# Antibody recognition of a putative GNAT family acetyltransferase from Kribbella

Target sequence: MSSEGQAAAAEDLIDNTGQGRFELCRDGELVGWLYYTHLRPNRYALQHTEVESSHQHQGVAGAMVRRVLDEIRSREGTITAICPFVVDYLSRTTTYADLIDGRHPGYSNRAAAESAARAKAGG

Starting antibody Fv, with each chain numbered sequentially: VH: QVQLVQSGAEVKETGESLNISCKVSGNSFTYHGISWVRQMPGNGLEWMGRIAPYYSDINYRPSFQGHVTISADKSTSTAYLQWRSLKASDTAMYYCARTKAFLFDGIVYYSAFQIWGQGTMVTVSS VL: EIVMTQSPLTLPVTPGAPASISCRSSQSLLDYFDNDQLDWYLQKPGQSPQLLIYLASSRFSGVPDRFSGSGSGTDFTLKISRVEAEDVGVYYCMQSLEGVDFGQGTRLEIK

Here is the predicted structure of the unmutated complex.
């Protein structure tokens, strides 16, 4: 065992393009995932955030969103914020304001995002 | 990696029922939809309808509504196209195709058909 | 229902020559996100259709750069800069703004 055998878990962000989601893994275990759709090759609609039930309340969702936004920035992309958690995260910081797509930013507050998520397709 | 595998060819008689399937291997239905496309012998492509199971969204081309039923089983990642009573004019190749499905302001938006099944030939004799 | 009209319906081409296929829709295909919901597919003989171009002009992964799409609103074009033998088949445009409608298809043939 290395000198850090009981130390911090390795944390990797994986882009699962087949499922259309980013995946956060800790020590090889999937702990969270964030579904997305490309509205354009460079625009990411961030749709839904989930955290594995046994890892809830451990900062997983926030860490994952940060990693995803950093990754999208490195790809020179923009976002359309749909997921209520992402909308709320963006409302609490200005660090990623430049990523929000100027023409199609998505929802501006969590309540709007939550209301839309519960609505059925209207056609 | 992701494949759509359709059930095998069918030879049927008019008036019989039929259920054909489209299984997504290597992935799930989450935030995706399945469209069904008909190609009659010697003819072009004709969209029949689609389902996005996660959004409980089902749409039919009006000419097929009431004639076929589109459904899905999320637990097996399988979509179905069903006839209660086949007609001779149902003789065709049937494709399933996977699309992204994106809900915004109560409307489900769909993408291009990036992945297609191999097709299911259905022959209906009188 | 949106009527999708392709032209020509049959396109004989000398190998190495350019090809152009027109697709017109009965109404604008521009969506809320400023995307034209117009895609192009190729069905090679005996095969399932395959995606070439999505959102009018975006080339799908693995599609050769000799294929390009252009146009907006109601008028769209697929171009092949240099036709190769493997390009033989039927080309379809497709709208996905309201339901889904295909064009009639354009059969590309080597003459």
């Amino acid at each position: 065992m290395s000198s850090e055998g009981q130390a911090a878990a390795a944390e990797d962000l994986i882009d699962n393009t087949g499922q259309g989601r980013f995946e956060l893994c800790r020590d090889g275990e999937l702990v969270g995932w964030l579904y997305y759709t490309h509205l354009r090759p460079n625009r990411y609609a961030l749709q839904h955030t989930e955290v594995e039930s046994s890892h809830q309340h451990q900062g997983v969702a926030g860490a994952m969103v940060r990693r995803v936004l950093d990754e999208i920035r490195s790809r020179e992309g923009t976002i359309t914020a749909i997921c209520p958690f992402v909308v709320d995260y963006l409302s609490r910081t200005t660090t990623y304001a430049d990523l929000i797509d100027g023409r199609h930013p998505g929802y501006s507050n969590r309540a709007a995002a939550e209301s839309a998520a519960r609505a059925k397709a209207g056609g | 990696q992701v494949q759509l595998v359709q059930s095998g060819a069918e030879v049927k008689e008019t008036g019989e029922s039929l259920n054909i399937s489209c299984k997504v291997s290597g992935n799930s239905f989450t935030y995706h939809g399945i469209s069904w496309v008909r190609q009659m012998p010697g003819n072009g492509l004709e969209w029949m309808g689609r389902i996005a199971p996660y959004y409980s969204d089902i749409n039919y081309r009006p000419s097929f509504q009431g004639h076929v039923t589109i459904s899905a089983d999320k637990s097996t990642s399988t979509a179905y196209l069903q006839w209660r009573s086949l007609k001779a004019s149902d003789t065709a190749m049937y494709y399933c195709a996977r699309t992204k499905a994106f809900l915004f302001d109560g409307i489900v938006y769909y993408s291009a058909f990036q992945i297609w099944g191999q097709g299911t030939m259905v022959t209906v004799s009188s | 229902e949106i009527v999708m009209t392709q032209s020509p319906l049959t396109l004989p081409v000398t190998p190495g020559a350019p090809a152009s296929i027109s697709c017109r829709s009965s109404q604008s295909l521009l969506d809320y996100f400023d995307n034209d919901q117009l895609d192009w597919y190729l069905q090679k003989p005996g095969q399932s259709p395959q995606l070439l171009i999505y959102l009018a002009s975006s080339r799908f992964s693995g599609v050769p750069d000799r294929f390009s799409g252009s146009g907006s609103g109601t008028d769209f074009t697929l171009k092949i800069s240099r036709v190769e033998a493997e390009d033989v088949g039927v080309y379809y445009c497709m709208q996905s703004l309201e339901g889904v409608d295909f064009g009639q298809g354009t059969r590309l043939e080597i003459k």

All structures here are computed, and every effect on binding is a prediction drawn from them rather than a measurement.

## Round 1: heavy F102Y

Heavy F102Y is predicted to weaken binding sharply relative to the starting design, which remains the reference. In CDR-H3, heavy F102 nestles among target T37, L39, A45, Q47 and I82, whereas the tyrosine variant has no reliable bound arrangement. The only addition is a hydroxyl, so this largely nonpolar site probably lacks the room or the hydrogen-bond partner to accept it.

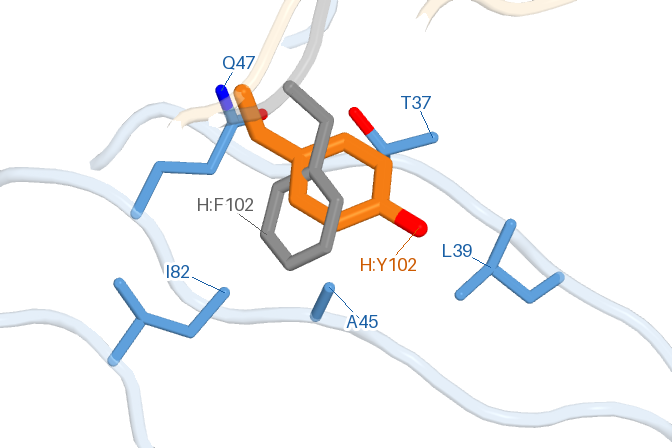
Heavy F102Y among target T37, L39, A45, Q47 and I82, with the old side chain gray, the new one orange and target residues blue. These views use one predicted model apiece and draw its polar contacts as dashes; only those that persist from model to model count as bonds in the text.

## Round 2: heavy F102L/F104S, light F33Y/N35D

Heavy F102L/F104S with light F33Y/N35D is predicted to diminish binding greatly and is set aside. In the reference, heavy F104 lies against target I82 and Y107. In CDR-L1, light F33 covers target L39 and H104, while light N35 hydrogen-bonds to target R40 and the L39 backbone. The variant cannot be placed with confidence. Shrinking both heavy-chain rings plausibly costs hydrophobic burial, but no mutation is tested separately.

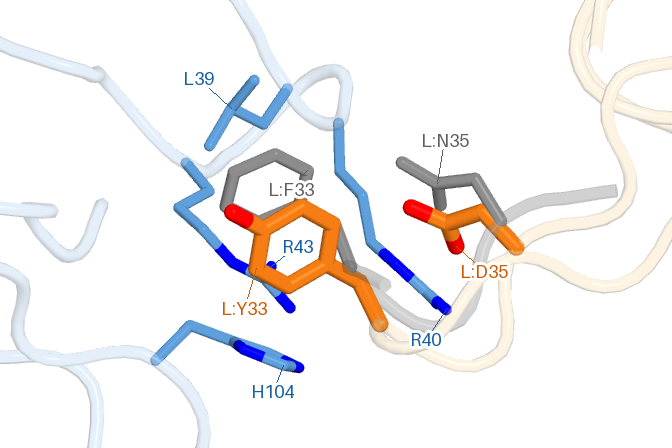
Light F33Y/N35D overlaid on the reference pose, beside target L39, R40, R43 and H104.

## Round 3: heavy Y55A/R98L/G106N, light N35F

Combining heavy Y55A/R98L/G106N with light N35F is also predicted to weaken binding severely, and the reference stands. Heavy Y55 and G106 only graze the target in the reference, but heavy R98 hydrogen-bonds to the backbone of target G18. Leucine cannot supply that side-chain bond, nor can phenylalanine replace the amide of light N35. These are reasonable suspects, although no dependable pose emerges to confirm them.

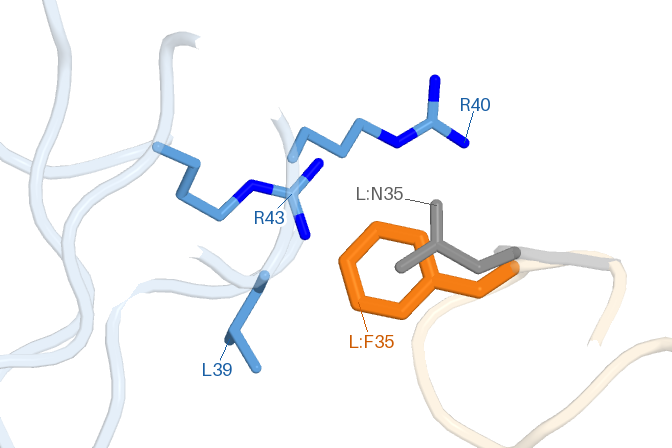
Light N35F overlaid on the reference pose, near target L39, R40 and R43.

## Round 4: heavy D105M

Heavy D105M is predicted to leave binding essentially unchanged and is not adopted. In CDR-H3, the aspartate hydrogen-bonds to target Y107 through both side chain and backbone. Methionine keeps only the backbone bond, and some packing by heavy Y31 and F102 lapses. The carboxylate therefore appears dispensable here.

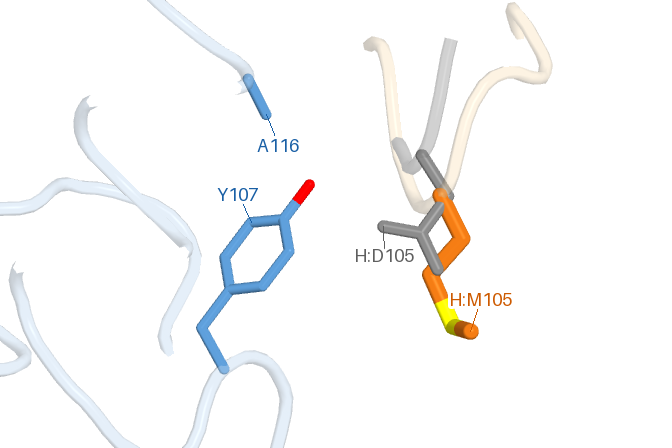
Heavy D105M with target Y107 and A116.

## Round 5: heavy K100H

Heavy K100H is predicted to strengthen binding and becomes the reference. The CDR-H3 lysine touches target T37 and hydrogen-bonds to the Y36 backbone; histidine rests against target Q19 instead. Heavy N27 and H32 gain hydrogen bonds to that glutamine, and light N35 gains one to the target R40 backbone, while heavy Y31 and F102 lose some packing. The compact ring may help by letting CDR-H1 settle against the target's Q19 loop.

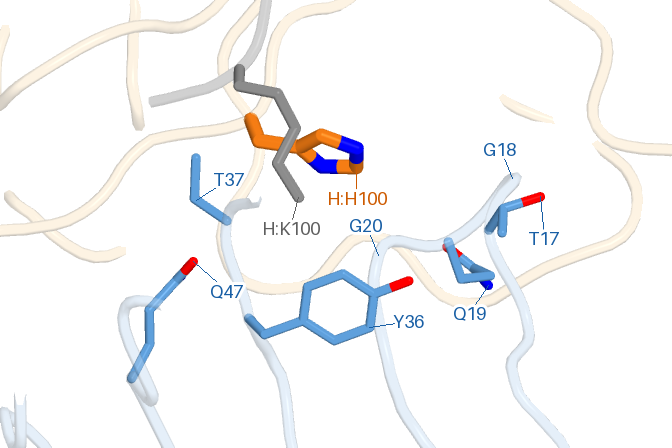
Heavy K100H with target G18, Q19, Y36 and T37.

## Round 6: heavy S28N

Predicted binding holds about level with heavy S28N, so serine stays. This CDR-H1 serine just brushes target Q19, and asparagine makes no lasting contact. Exchanging one neutral polar group for another at the rim seems to matter little.

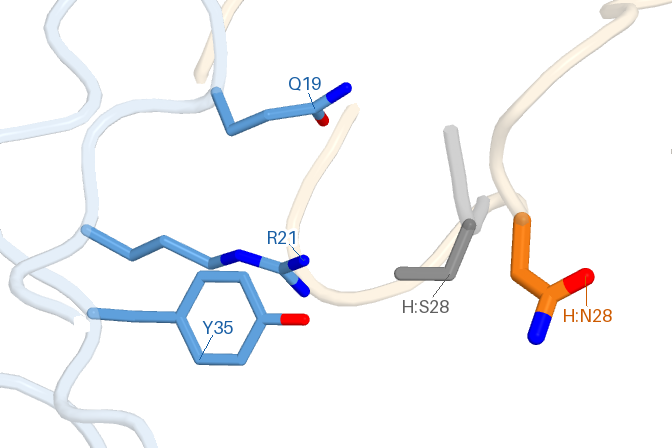
Heavy S28N near target Q19, R21 and Y35.

## Round 7: heavy H100T/F102M/L103Q, light F33Y

Heavy H100T/F102M/L103Q with light F33Y is predicted to diminish binding drastically and is dropped. In the reference, heavy H100 meets target Q19, heavy F102 occupies its site by target I82, heavy L103 lies along target K120, and light F33 covers target L39 and H104. The variant's pose is too uncertain to interpret. Flexible methionine may be a poor substitute for a flat ring, but the other mutations could contribute as well.

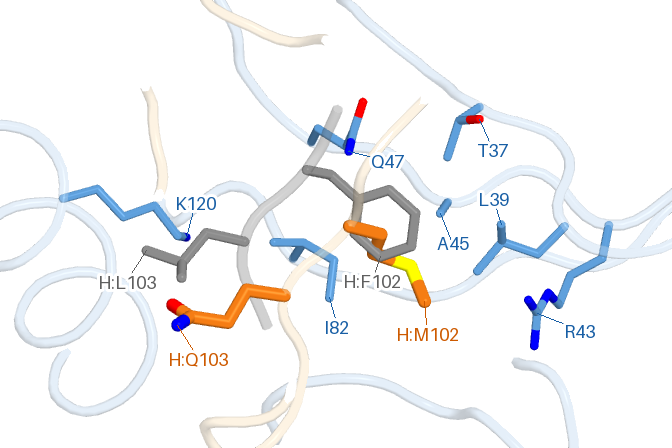
Heavy F102M/L103Q with target T37, L39, Q47, I82 and K120.

## Round 8: heavy S28D/Y31F/Y54S, light L55V

Together, heavy S28D/Y31F/Y54S and light L55V are predicted to boost binding, and all enter the reference. Heavy D28 hydrogen-bonds to target Q19 through side chain and backbone, far more engagement than serine offers. Heavy F31 preserves the tyrosine's packing against target Y35 and H48, suggesting that the ring is what counts. Heavy position 54 has no steady contact before or after. In CDR-L2, light V55 keeps the leucine's contact with target R40 but no longer reaches L39.

Elsewhere, heavy V2 meets target G18, and heavy H32 replaces heavy H100 in packing against target Q19, while some light-chain hydrogen bonds to target R40 disappear. A firmer hold on the Q19 loop is an attractive explanation, though credit belongs to the set.

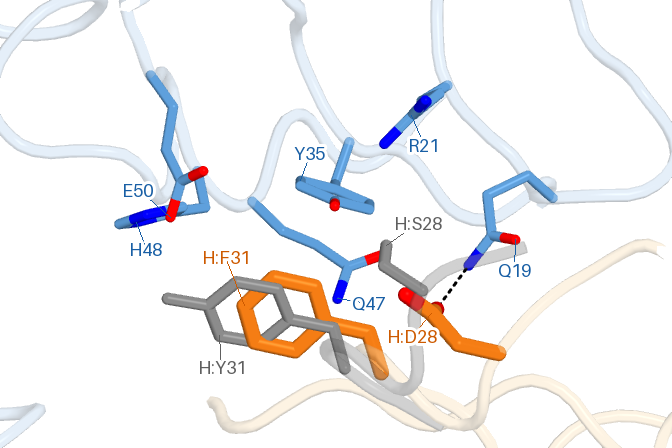
Heavy Y31F/S28D beside target Q19, Y35, Q47 and H48.

## Round 9: heavy A101N/V108I

Heavy A101N/V108I is predicted to strengthen binding further, and this CDR-H3 pair is carried forward. Heavy N101 retains the alanine's backbone hydrogen bond to target Q47 and adds one to target T37. Heavy I108 gives up the valine's contact with target K120, and the salt bridge from heavy D57 to that lysine also goes, as does the light N35 bond to target L39. Because the new bond uses the main chain, the benefit may come from loop shape, to which either mutation could contribute.

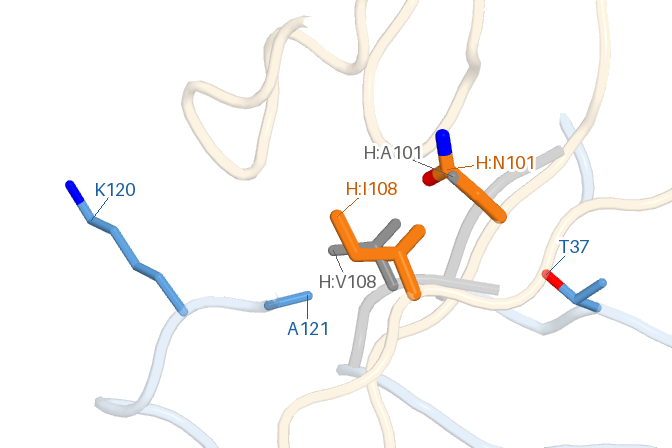
Heavy A101N/V108I with target T37, K120 and A121.

## Round 10: heavy N27S/N59R/R98G, light V55W

Heavy N27S/N59R/R98G with light V55W is predicted to weaken binding markedly and is not kept. Heavy S27 adds a hydrogen bond to target Q19, light W55 spreads over target L39 and R40, and heavy position 59 stays out of contact. However, glycine at heavy 98 loses the bond to target G18, and heavy D28 and H32 lose theirs to target Q19. The new contacts apparently cannot repay the disruption around this loop.

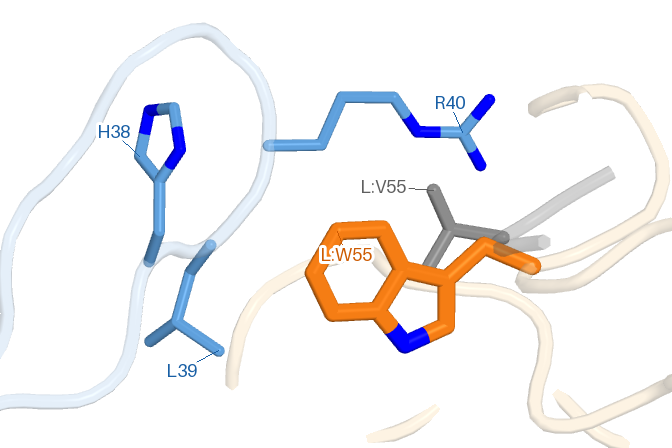
Light V55W next to target H38, L39 and R40.

## Round 11: heavy S56G, light F33L

A large drop in binding is predicted for heavy S56G with light F33L, leaving the reference in place. Heavy position 56, in CDR-H2, has no steady contact either way. Light L33 keeps the backbone hydrogen bond to target R43 but loses the ring's packing against target H104. The antibody shifts, and heavy D28 and T30 lose their interactions with target Q19 and Y35, respectively. Either the missing ring or a more flexible CDR-H2 might unsettle the pose.

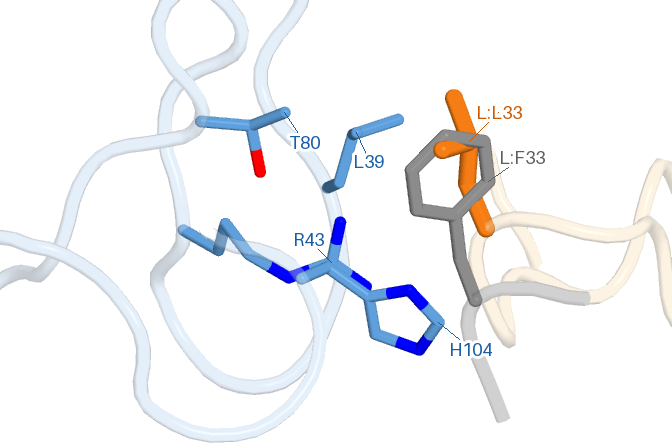
Light F33L among target L39, R43, T80 and H104.

## Round 12: heavy F102H, light D34A

Heavy F102H with light D34A is predicted to diminish binding steeply, and neither is retained. Histidine brings polar nitrogens to the site that heavy F102 fills. Alanine removes the light D34 carboxylate, which forms a salt bridge with target R103 and a hydrogen bond to target H104. No trustworthy pose results, and either change could be responsible.

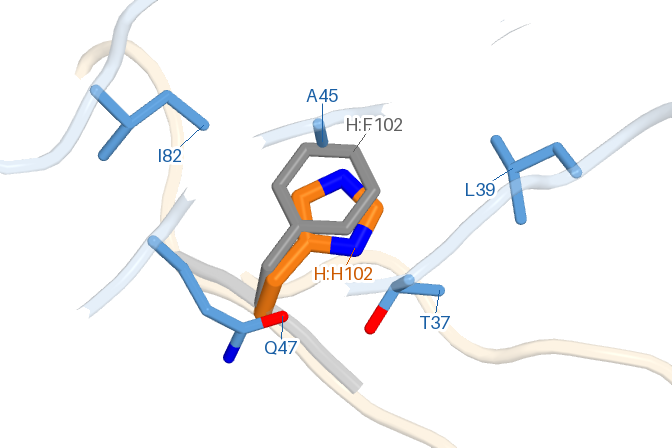
Heavy F102H overlaid on the reference pose, among target T37, L39, A45, Q47 and I82.

## Round 13: heavy Y55R

On its own, heavy Y55R is predicted to weaken binding greatly, so tyrosine remains. This CDR-H2 residue only skims target Q47 and K120, yet the arginine variant has no well-defined placement. Such faint contacts do not explain the effect. The ring, also removed in round 3, may support the neighboring antibody loops.

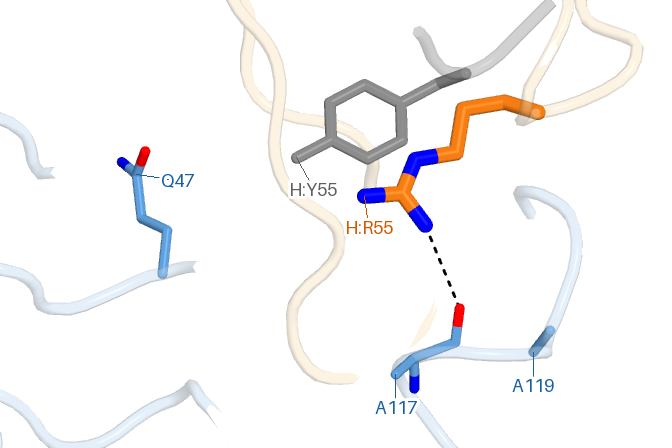
Heavy Y55R near target Q47, A117 and A119.

## Round 14: heavy S56L/R98Y, light D31S/S58P

Heavy S56L/R98Y with light D31S/S58P is predicted to diminish binding, though less severely, and is passed over. Heavy L56 gains a glancing contact with target A121 and G122, light S31 loses one with target L39, and light P58 extends the serine's packing from target P41 to R40. Heavy Y98 cannot reproduce the arginine's bond to target G18, and heavy D28 loses its backbone bond to target Q19. New hydrogen bonds, including one from heavy H100 to target G18, may compensate in part.

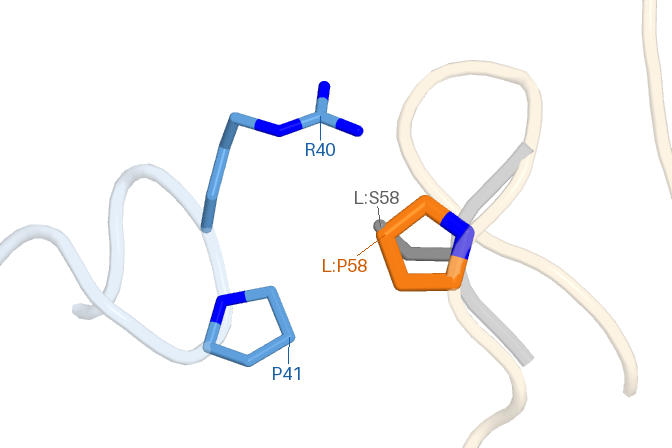
Light S58P against target R40 and P41.

## Round 15: heavy F104Y/D105Y

The pair heavy F104Y/D105Y is predicted to weaken binding substantially and is discarded. Locally the contacts grow: heavy Y104 also reaches target T80 and hydrogen-bonds to the target G106 backbone, while heavy Y105 adds packing against target Y107. Farther away, heavy D28 and N101 lose backbone bonds to target Q19 and T37, respectively, and light Y54 leaves target P41. The added bulk may be accommodated at the expense of the wider fit.

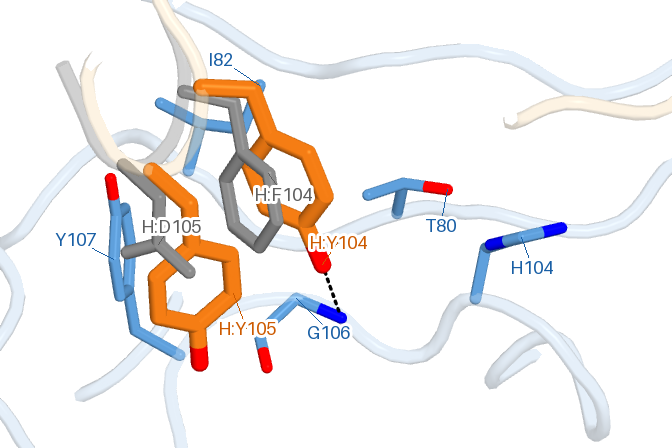
Heavy F104Y/D105Y with target T80, I82, G106 and Y107.

## Round 16: heavy S56L/D57N/R98L/N101G

Heavy S56L/D57N/R98L/N101G is predicted to diminish binding strongly, so the reference is unchanged. The CDR-H2 mutations produce only a faint contact from heavy N57 to target A121 and G122. Heavy L98 loses the bond to target G18, and heavy G101 keeps the backbone bond to target Q47 but not to T37. Those losses plausibly outweigh a new backbone bond from light D34 to target R40.

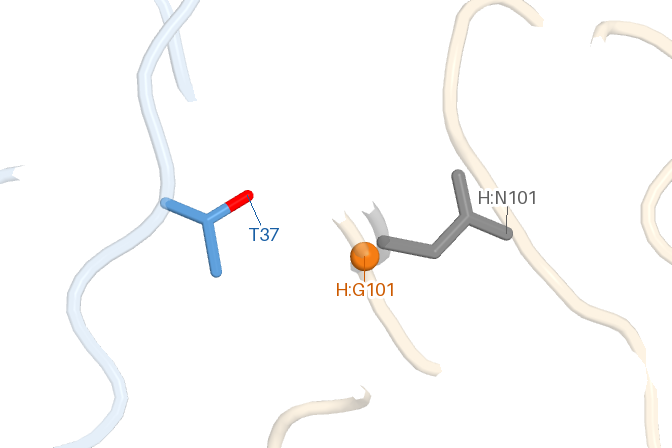
Heavy N101G beside target T37.

## Round 17: heavy G106H

Heavy G106H is predicted to weaken binding sharply, and glycine is retained. This CDR-H3 glycine has no steady target contact, and histidine merely brushes target A119. Nevertheless the pose moves: heavy Y55 and D57 engage target K120, while heavy D28 releases target Q19 and heavy N101 loses its bond to target T37. Glycine may permit a turn or close fit that larger residues disturb, consistent with the set containing heavy G106N in round 3.

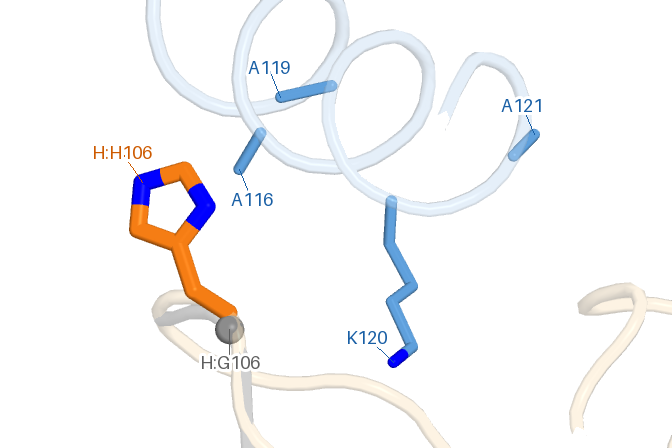
Heavy G106H near target A116, A119, K120 and A121.

## The resulting design

The best design is the reference from round 9, carrying heavy S28D/Y31F/Y54S/K100H/A101N/V108I and light L55V. It is predicted to bind much more strongly than the starting antibody, with a confidently modeled interface.

Final sequence: VH: QVQLVQSGAEVKETGESLNISCKVSGNDFTFHGISWVRQMPGNGLEWMGRIAPSYSDINYRPSFQGHVTISADKSTSTAYLQWRSLKASDTAMYYCARTHNFLFDGIIYYSAFQIWGQGTMVTVSS VL: EIVMTQSPLTLPVTPGAPASISCRSSQSLLDYFDNDQLDWYLQKPGQSPQLLIYVASSRFSGVPDRFSGSGSGTDFTLKISRVEAEDVGVYYCMQSLEGVDFGQGTRLEIK

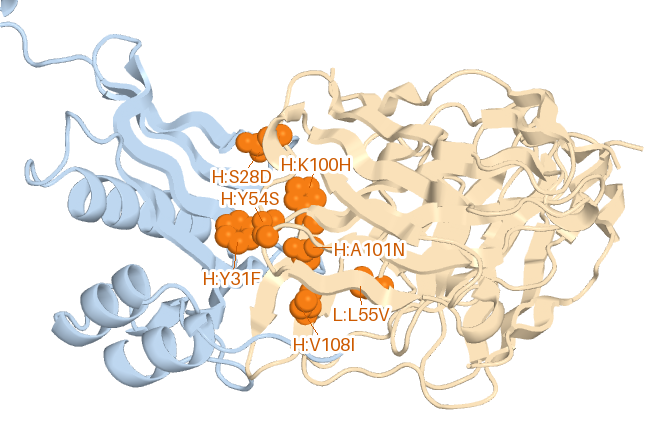
The whole final complex, with the target pale blue, the antibody pale orange and side chains that differ from the start as orange spheres.

## What the target asks of a binder

At the center, the predictions favor phenylalanine at heavy 102, against target T37, L39, A45, Q47 and I82. Even an added hydroxyl is poorly tolerated. They also favor phenylalanines at heavy 104, by target I82 and Y107, and at light 33, by target H104, although these are only tested in combinations. At heavy 31, an aromatic ring suits target Y35 and H48 without needing a hydroxyl.

Around these rings, the favored partners are polar. Heavy R98, D28 and H32 hydrogen-bond to the target's G18–Q19 loop, and every set that replaces heavy R98 is predicted to weaken binding. Histidine is preferred to lysine at heavy 100. Heavy N101 and D105 bond through their backbones, the former to target T37 and Q47 and the latter to target Y107. On the light chain, acidic D34 complements target R103 and H104, while N35 and V55 lie against target R40.

The predictions argue against replacing heavy Y55 or G106 merely because they show little contact, and against enlarging heavy 104 and 105 together. Extra contact with target K120 is no sign of improvement. They favor instead a snug central ring with the hydrogen bonds to target G18, Q19 and T37 intact.